The target is the ATP synthase epsilon chain from Alkaliphilus: MASKFHLQVIAPDKILLDEEVEKVIVRSTSGDIAILHDHIPMVAPLSIGQMTIINDGNKREAAVASGFVHIDLEKTVIMADAAEWPEEIDVDRAKQAKARAEDRLKNNYEKMDRIRAEIALHKALNRINVVEKKK

The starting binder is an antibody Fv: VH: DVQLKQSGPGLVQPSQSLSITCTVSGFSLKLWAIHWVRQSPGKGLEWLGVIIPVMPNEYNAAFISRLTISKDNSKSQVFFKMNSLQANDTGIYYCGRVKHELTFLYWGQGTSVTVSS VL: DIQMTQTTSSLSASLGDRVTISCRASQDIDAELNWYQQKPDGTVKLLIYYTNLLQSGVPSRFSGSGSGTDYSLTISNLEQEDIATYFCQQALVLPTTFGGGTKLEIK

Predicted structure:
Amino acid sequence: MASKFHLQVIAPDKILLDEEVEKVIVRSTSGDIAILHDHIPMVAPLSIGQMTIINDGNKREAAVASGFVHIDLEKTVIMADAAEWPEEIDVDRAKQAKARAEDRLKNNYEKMDRIRAEIALHKALNRINVVEKKK
Amino acid sequence: DVQLKQSGPGLVQPSQSLSITCTVSGFSLKLWAIHWVRQSPGKGLEWLGVIIPVMPNEYNAAFISRLTISKDNSKSQVFFKMNSLQANDTGIYYCGRVKHELTFLYWGQGTSVTVSS
Amino acid sequence: DIQMTQTTSSLSASLGDRVTISCRASQDIDAELNWYQQKPDGTVKLLIYYTNLLQSGVPSRFSGSGSGTDYSLTISNLEQEDIATYFCQQALVLPTTFGGGTKLEIK
């Protein structure tokens, strides 16, 4: 029986998950972090990427935008700007956001607008990838 | 089969309190925020506030002094209470849940409120 | 707060007409613009989200367009059931804000 810890994944409008789990993998600004019951306490910023949750031999994946993770002896809390299971992702919206971002990159020489468009593109691609990987 | 059903009185005297209950089904109130929106003649739709599962509620600044939103997770009920009603508070009051990103796909049927003199 | 303006508060049209309802934001809302229909009985439905994406179950005669601060809803081939008040909403930030509404009537 694999040891578990309490994981909360919180977005502005919902709690994505509030359970005992065996493992969570998230993308930090410094690379992926794997968290198990014996992980030392820490706080780390999150980047746009995939979150993987392993529990009872099952693997679930979600799209996570920016945020942070707080690892504590009693629980781990992920506070994300957006967090979505594949079945919650509106792929049509993500594809439109991708197309809009690509158009802005083609037609805009303003540095700050290009940076915003690249971030929007990465968010859209992450959502699309999470949906397509589930398939 | 997400549903939000509203109950509460439709006629309120000036300076009295309005209470509306939003009963939800098809999702867990422990996991999802519930928003409140009203429609008044001439002003259109106004966002009033939101009750959030683990974070403090947020309220529209214009209403924060007289609006309280609370809930009972075990009964799947959200409670809306607004004090000191005046004639310009007449309108239709809705509870709602987002699809995602402030997009309101799920609406209660509305509670028509009349504040008479 | 972001102000949403629908300058036309009431609009009359004939069955079969093409109708356009305008909405302006006080600042760039990055295509985060939704349209809602409120029927005379008070029921509210999402029609269009993210500027031009049609919600499931909404007739294809509804369409949306725009960018930046200027957005519109178009109803082609107007039908009797389209008698309603139409609201735009910026869905970018809290407090989320709505236009004042455009009441559509059939002549």

The site has two parts. The heavy chain lies against the strands and loop around Ile10 to Ile15, while the light chain meets the helical surface from Asp92 to Arg104. CDR-H3 reaches between them, toward Asp90, Arg93 and Arg127. Binder residues carry H: or L:, target residues have no prefix, and numbering is sequential along each chain. All structures and outcomes here are computed, with no experimental check.

The first mutant is L:Y50M, replacing a CDR-L2 tyrosine that lies against Arg93, Gln96 and Ala97. The predicted verdict on binding is unfavorable. Methionine still reaches Arg93 and Ala97 but loses Gln96, so a broad ring probably covers this helix better than a thin, flexible chain.

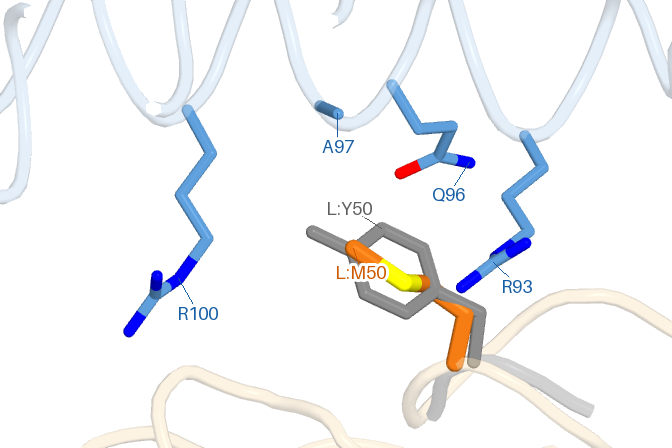
L:Y50M beside Arg93, Gln96, Ala97 and Arg100, with the old side chain gray, the new one orange and target residues blue. Only one of the repeated predictions is pictured each time, with dashes for its possible hydrogen bonds; the text goes by what most predictions agree on, which may be fewer bonds.

The next mutant pairs L:E32P with L:Y49W. L:Glu32 forms a salt bridge with Arg93, and the framework residue L:Tyr49 hydrogen-bonds to Asp90. Should these be adopted, the target is expected to be held more weakly. Proline makes no lasting contact, and tryptophan rests on Asp90 and Arg93 without the hydrogen bond. The H:Lys99 bridge to Asp90 also goes. A new bridge from L:Asp28 to Arg104 apparently cannot make up for these polar losses.

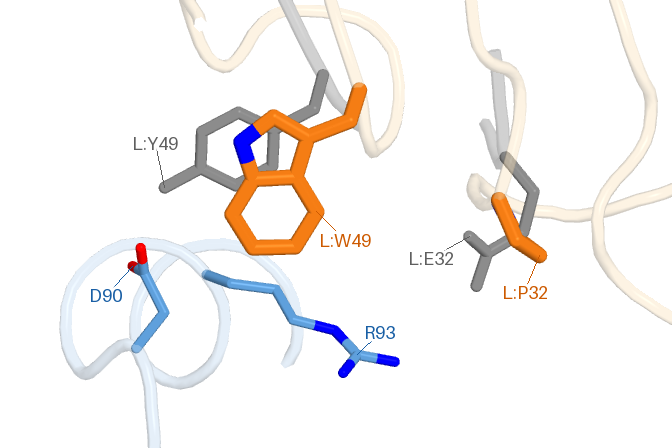
L:Y49W and L:E32P with Asp90 and Arg93.

H:I52R comes with H:F104L. H:Ile52 only grazes Pro12, and H:Phe104 has no persistent target contact. The prediction is essentially unaltered binding. Arginine gains a salt bridge to Asp13, while leucine stays out of contact. The cost of desolvating the charges may cancel the gain, though the pairing obscures each substitution's effect.

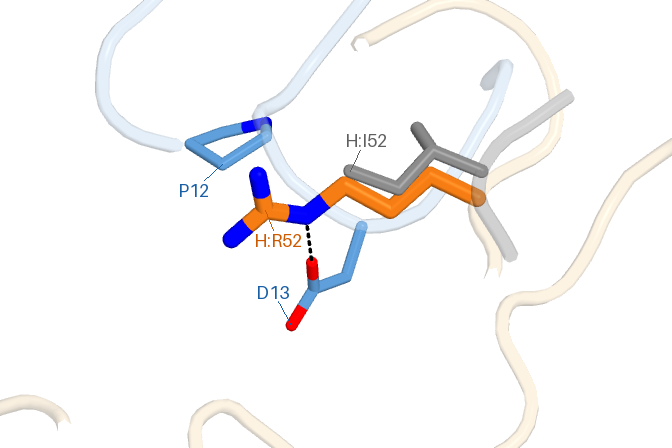
H:I52R with Pro12 and Asp13.

H:E101Y replaces the CDR-H3 glutamate that bridges Arg93 and Arg127. With it in place, computed binding stays about level. Tyrosine merely brushes Asp13, which suggests that salt bridges made from this position are worth little overall.

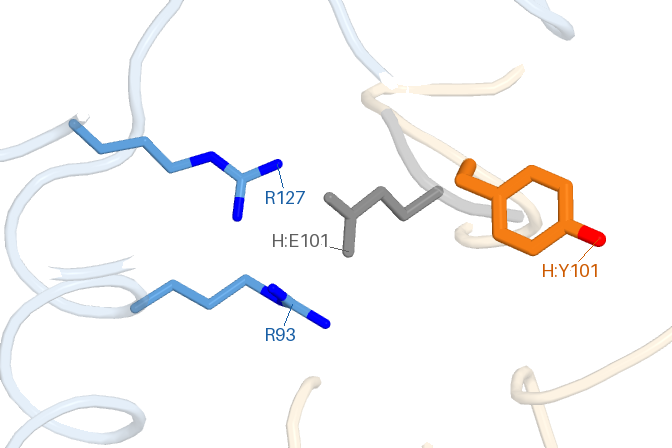
H:E101Y with Arg93 and Arg127.

L:E32P returns with L:Y49F, again changing the partners of Arg93 and Asp90. When these enter the template, still the starting design, predicted binding declines. Phenylalanine contacts Asp90 and Arg93 but has no hydroxyl to donate, and proline again loses the salt bridge. Either loss could be responsible, as could proline's constraint on the loop.

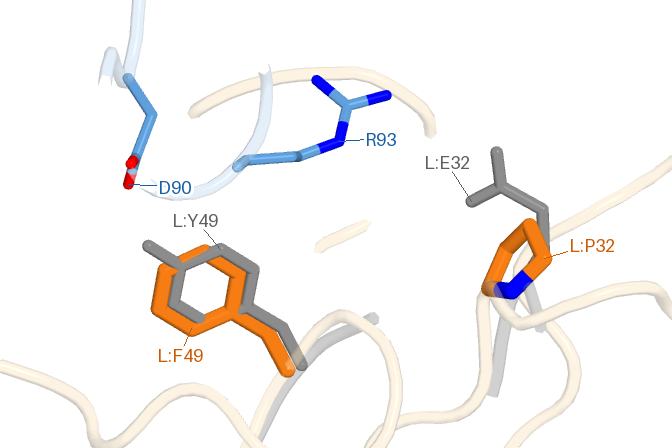
L:Y49F and L:E32P with Asp90 and Arg93.

H:E101K reverses the charge of the glutamate paired with Arg93 and Arg127. Here the computed verdict is favorable, and this mutant becomes the template. Lysine itself only skims Asp13, but neighboring H:His100 gains a hydrogen bond to Asp90. Since tyrosine was neutral, removing the acid seems insufficient; a positive charge may suit the nearby aspartates or help the loop settle.

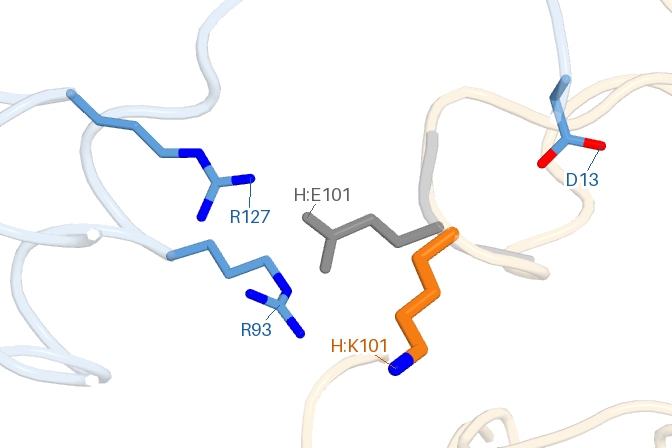
H:E101K with Asp13, Arg93 and Arg127.

H:I52A and L:Y50I together change the light touch on Pro12 and the ring over Arg93, Gln96 and Ala97. If they are adopted, the target is predicted to be held far more weakly. The binder no longer has a reliable placement, so there are no new contacts to read. Losing the tyrosine is a plausible cause given L:Y50M, but the alanine may contribute.

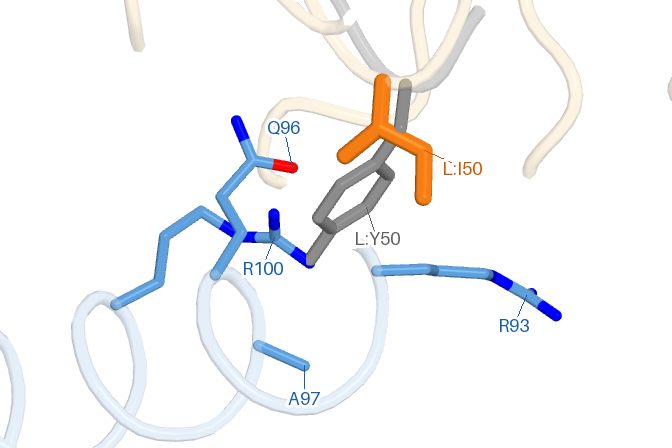
L:Y50I with Arg93, Gln96, Ala97 and Arg100.

H:H100E replaces the histidine now hydrogen-bonded to Asp90. The calculation gives improved binding, and the substitution joins H:E101K in the template. Glutamate bridges Arg93 and Arg127, the former partners of H:Glu101, while H:Lys101 now leans on Arg93. Like charges also approach: H:Glu100 is near Glu84 and Asp90, and H:Lys101 near Arg93. The bridges presumably outweigh this, making H:100 the better place for an acid.

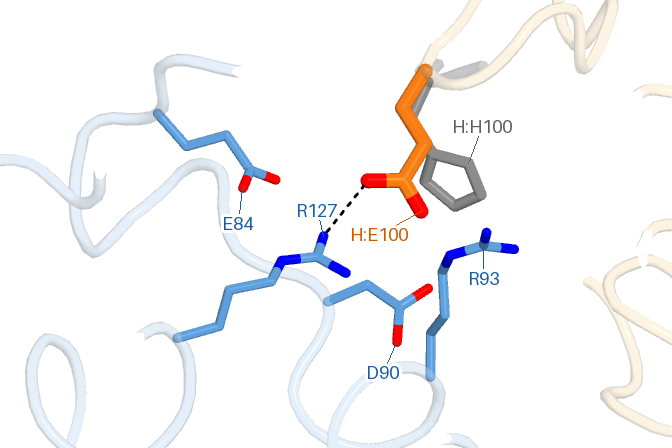
H:H100E among Glu84, Asp90, Arg93 and Arg127.

H:M55F changes a CDR-H2 methionine that rests on Met79. With phenylalanine in place, modelled binding falls. The ring keeps Met79 and adds Ile10, so the contacts do not explain the decline. A flexible side chain may simply fit this patch better.

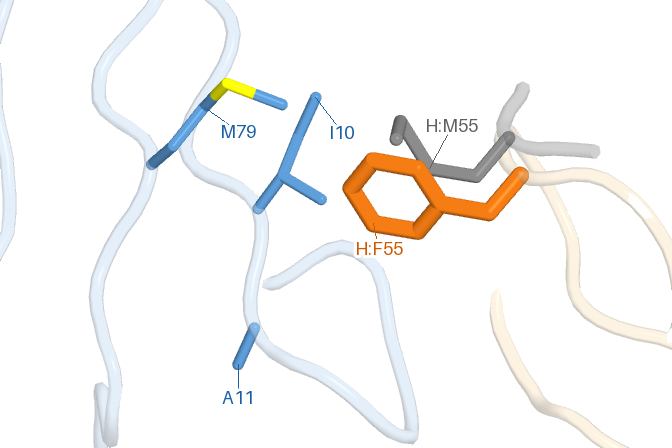
H:M55F with Ile10, Ala11 and Met79.

H:A33H enlarges a CDR-H1 alanine that sits against Asp13 and shares a backbone hydrogen bond with it. On its introduction, predicted binding declines. Histidine bonds to the Pro12 backbone and touches Asp13 and Lys14, but the original backbone bond disappears. H:His35 also loses its hydrogen bond to Asp13, and H:Val54 leaves Ile15. The added bulk probably disturbs a close main-chain fit.

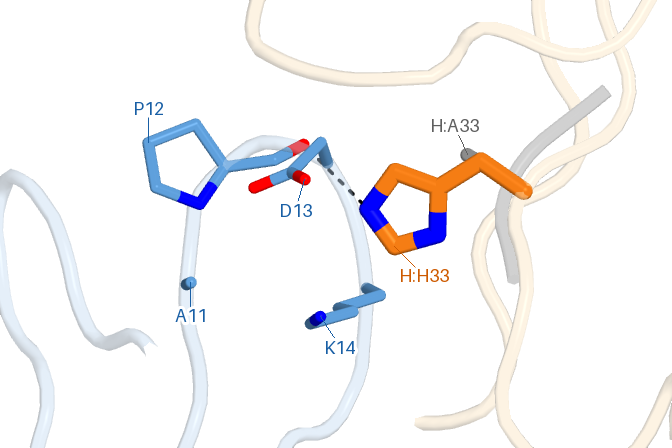
H:A33H with Ala11, Pro12, Asp13 and Lys14.

H:E100Y is combined with L:L53Y. The glutamate bridges Arg93 and Arg127, and the leucine lies on Asp92, Arg93 and Gln96. The predicted verdict is strongly unfavorable, and no dependable binding geometry emerges. Lost charge pairing and crowding against the helix are both plausible, and this mutant cannot separate them.

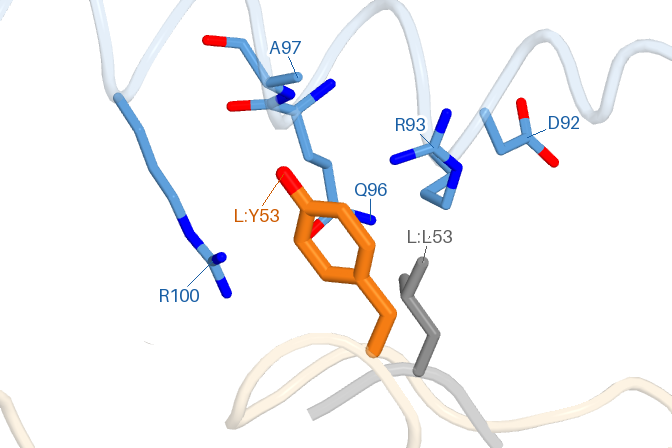
L:L53Y with Asp92, Arg93, Gln96, Ala97 and Arg100.

H:K30R comes with H:V98A. H:Lys30 just reaches Ile15, and H:Val98 sits against Asp13. With these adopted, the expected hold on the target is weaker. Arginine forms a salt bridge with Asp18, but alanine loses Asp13. Other contacts shift, including loss of the L:Asp30 bridge to Arg100. The smaller side chain may leave the target loop poorly supported.

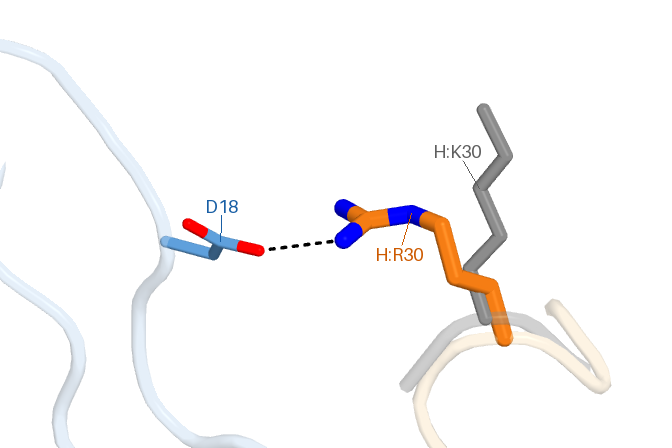
H:K30R with Asp18.

H:K30R is then tried alone, replacing the lysine at the edge of Ile15. The prediction is roughly unchanged binding, so the template stays. The Asp18 bridge forms again and the L:Asp30 bridge to Arg100 again goes, perhaps an even trade. This points to H:V98A as the liability in the preceding pair.

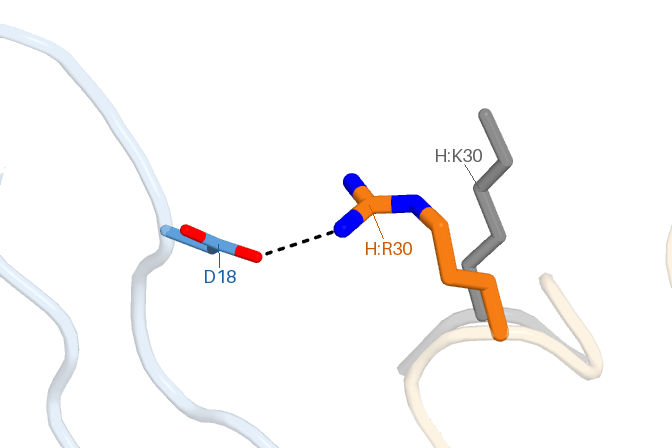
H:K30R with Asp18.

H:K30M puts an uncharged chain in place of the same lysine beside Ile15. With it, computed binding falls. Methionine keeps only the marginal Ile15 contact, and the L:Asp30 bridge to Arg100 is lost with no Asp18 bridge in return. A positive charge seems useful here.

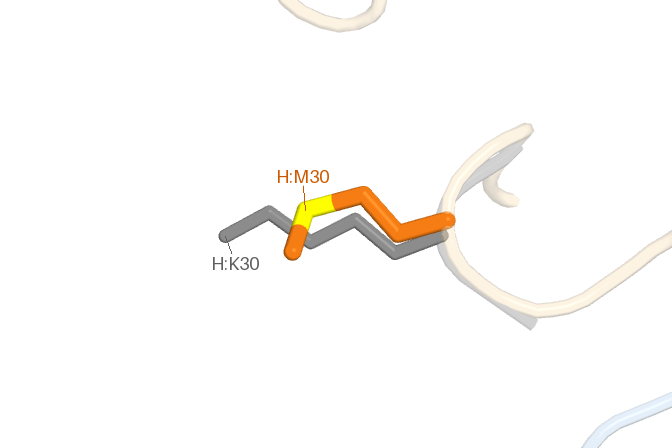
H:K30M, with no target residue close enough to be drawn.

H:S28K is paired with H:K30R. The serine has no lasting target contact, and the lysine skims Ile15. When both enter the template, predicted binding improves, and they are kept. H:Arg30 bridges Asp18, and L:Asp30 keeps Arg100, although H:His35 loses Asp13 and H:Val54 loses Ile15. As H:K30R alone was neutral, the gain seems to need H:Lys28. That lysine makes no steady contact, so longer-range attraction or an effect on loop shape is only a guess.

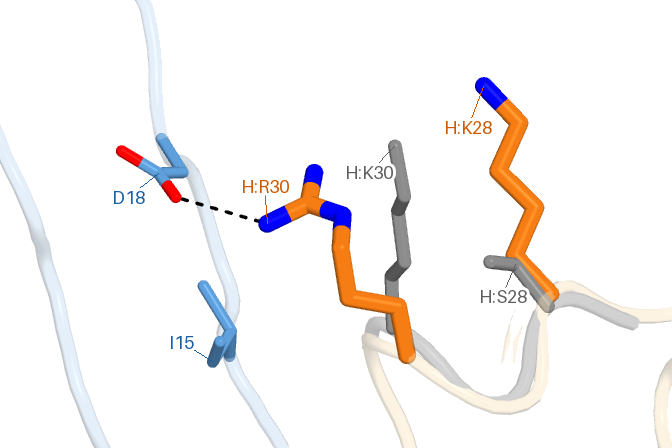
H:K30R and H:S28K with Ile15 and Asp18.

This mutant is the best overall, carrying H:S28K, H:K30R, H:H100E and H:E101K with the light chain unchanged. Its interface is modelled with confidence, and its predicted binding is far better than the starting design's.

The final sequence is: VH: DVQLKQSGPGLVQPSQSLSITCTVSGFKLRLWAIHWVRQSPGKGLEWLGVIIPVMPNEYNAAFISRLTISKDNSKSQVFFKMNSLQANDTGIYYCGRVKEKLTFLYWGQGTSVTVSS VL: DIQMTQTTSSLSASLGDRVTISCRASQDIDAELNWYQQKPDGTVKLLIYYTNLLQSGVPSRFSGSGSGTDYSLTISNLEQEDIATYFCQQALVLPTTFGGGTKLEIK

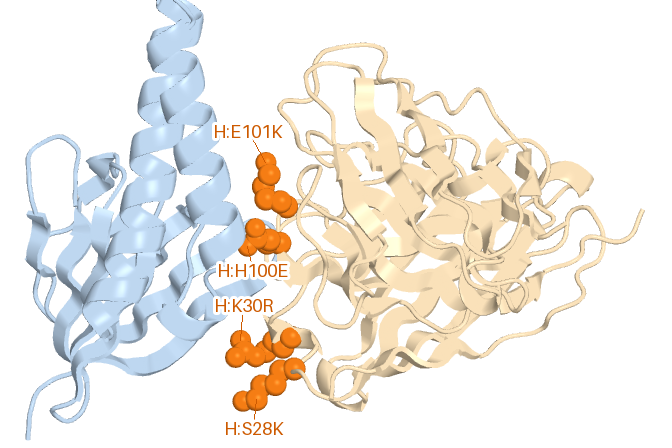
The final complex, with the target pale blue, the binder pale orange and side chains that differ from the start as orange spheres.

For this target, the predictions favor carefully placed charges around a close, undisturbed fit. In CDR-H3, that means an acid at H:100 for Arg93 and Arg127, flanked by lysines at H:99, which pairs with Asp90, and H:101. CDR-H1 does best with basic residues at H:28 and H:30, the latter reaching Asp18. H:Leu31 and a small H:Ala33 supply backbone bonds to Ile15 and Asp13, supported by valine at H:98 and flexible methionine at H:55.

Along the helix, the favored designs keep L:Tyr50 and L:Leu53 for packing, L:Tyr49 for Asp90, and the acids L:Asp30 and L:Glu32 for the arginines, though of these only L:Tyr50 was changed alone. The predictions argue against bulk at H:33, a ring at H:55, shrinking H:98, neutralizing H:30 and giving up the ring at L:50. An added contact or salt bridge does not by itself promise better predicted binding.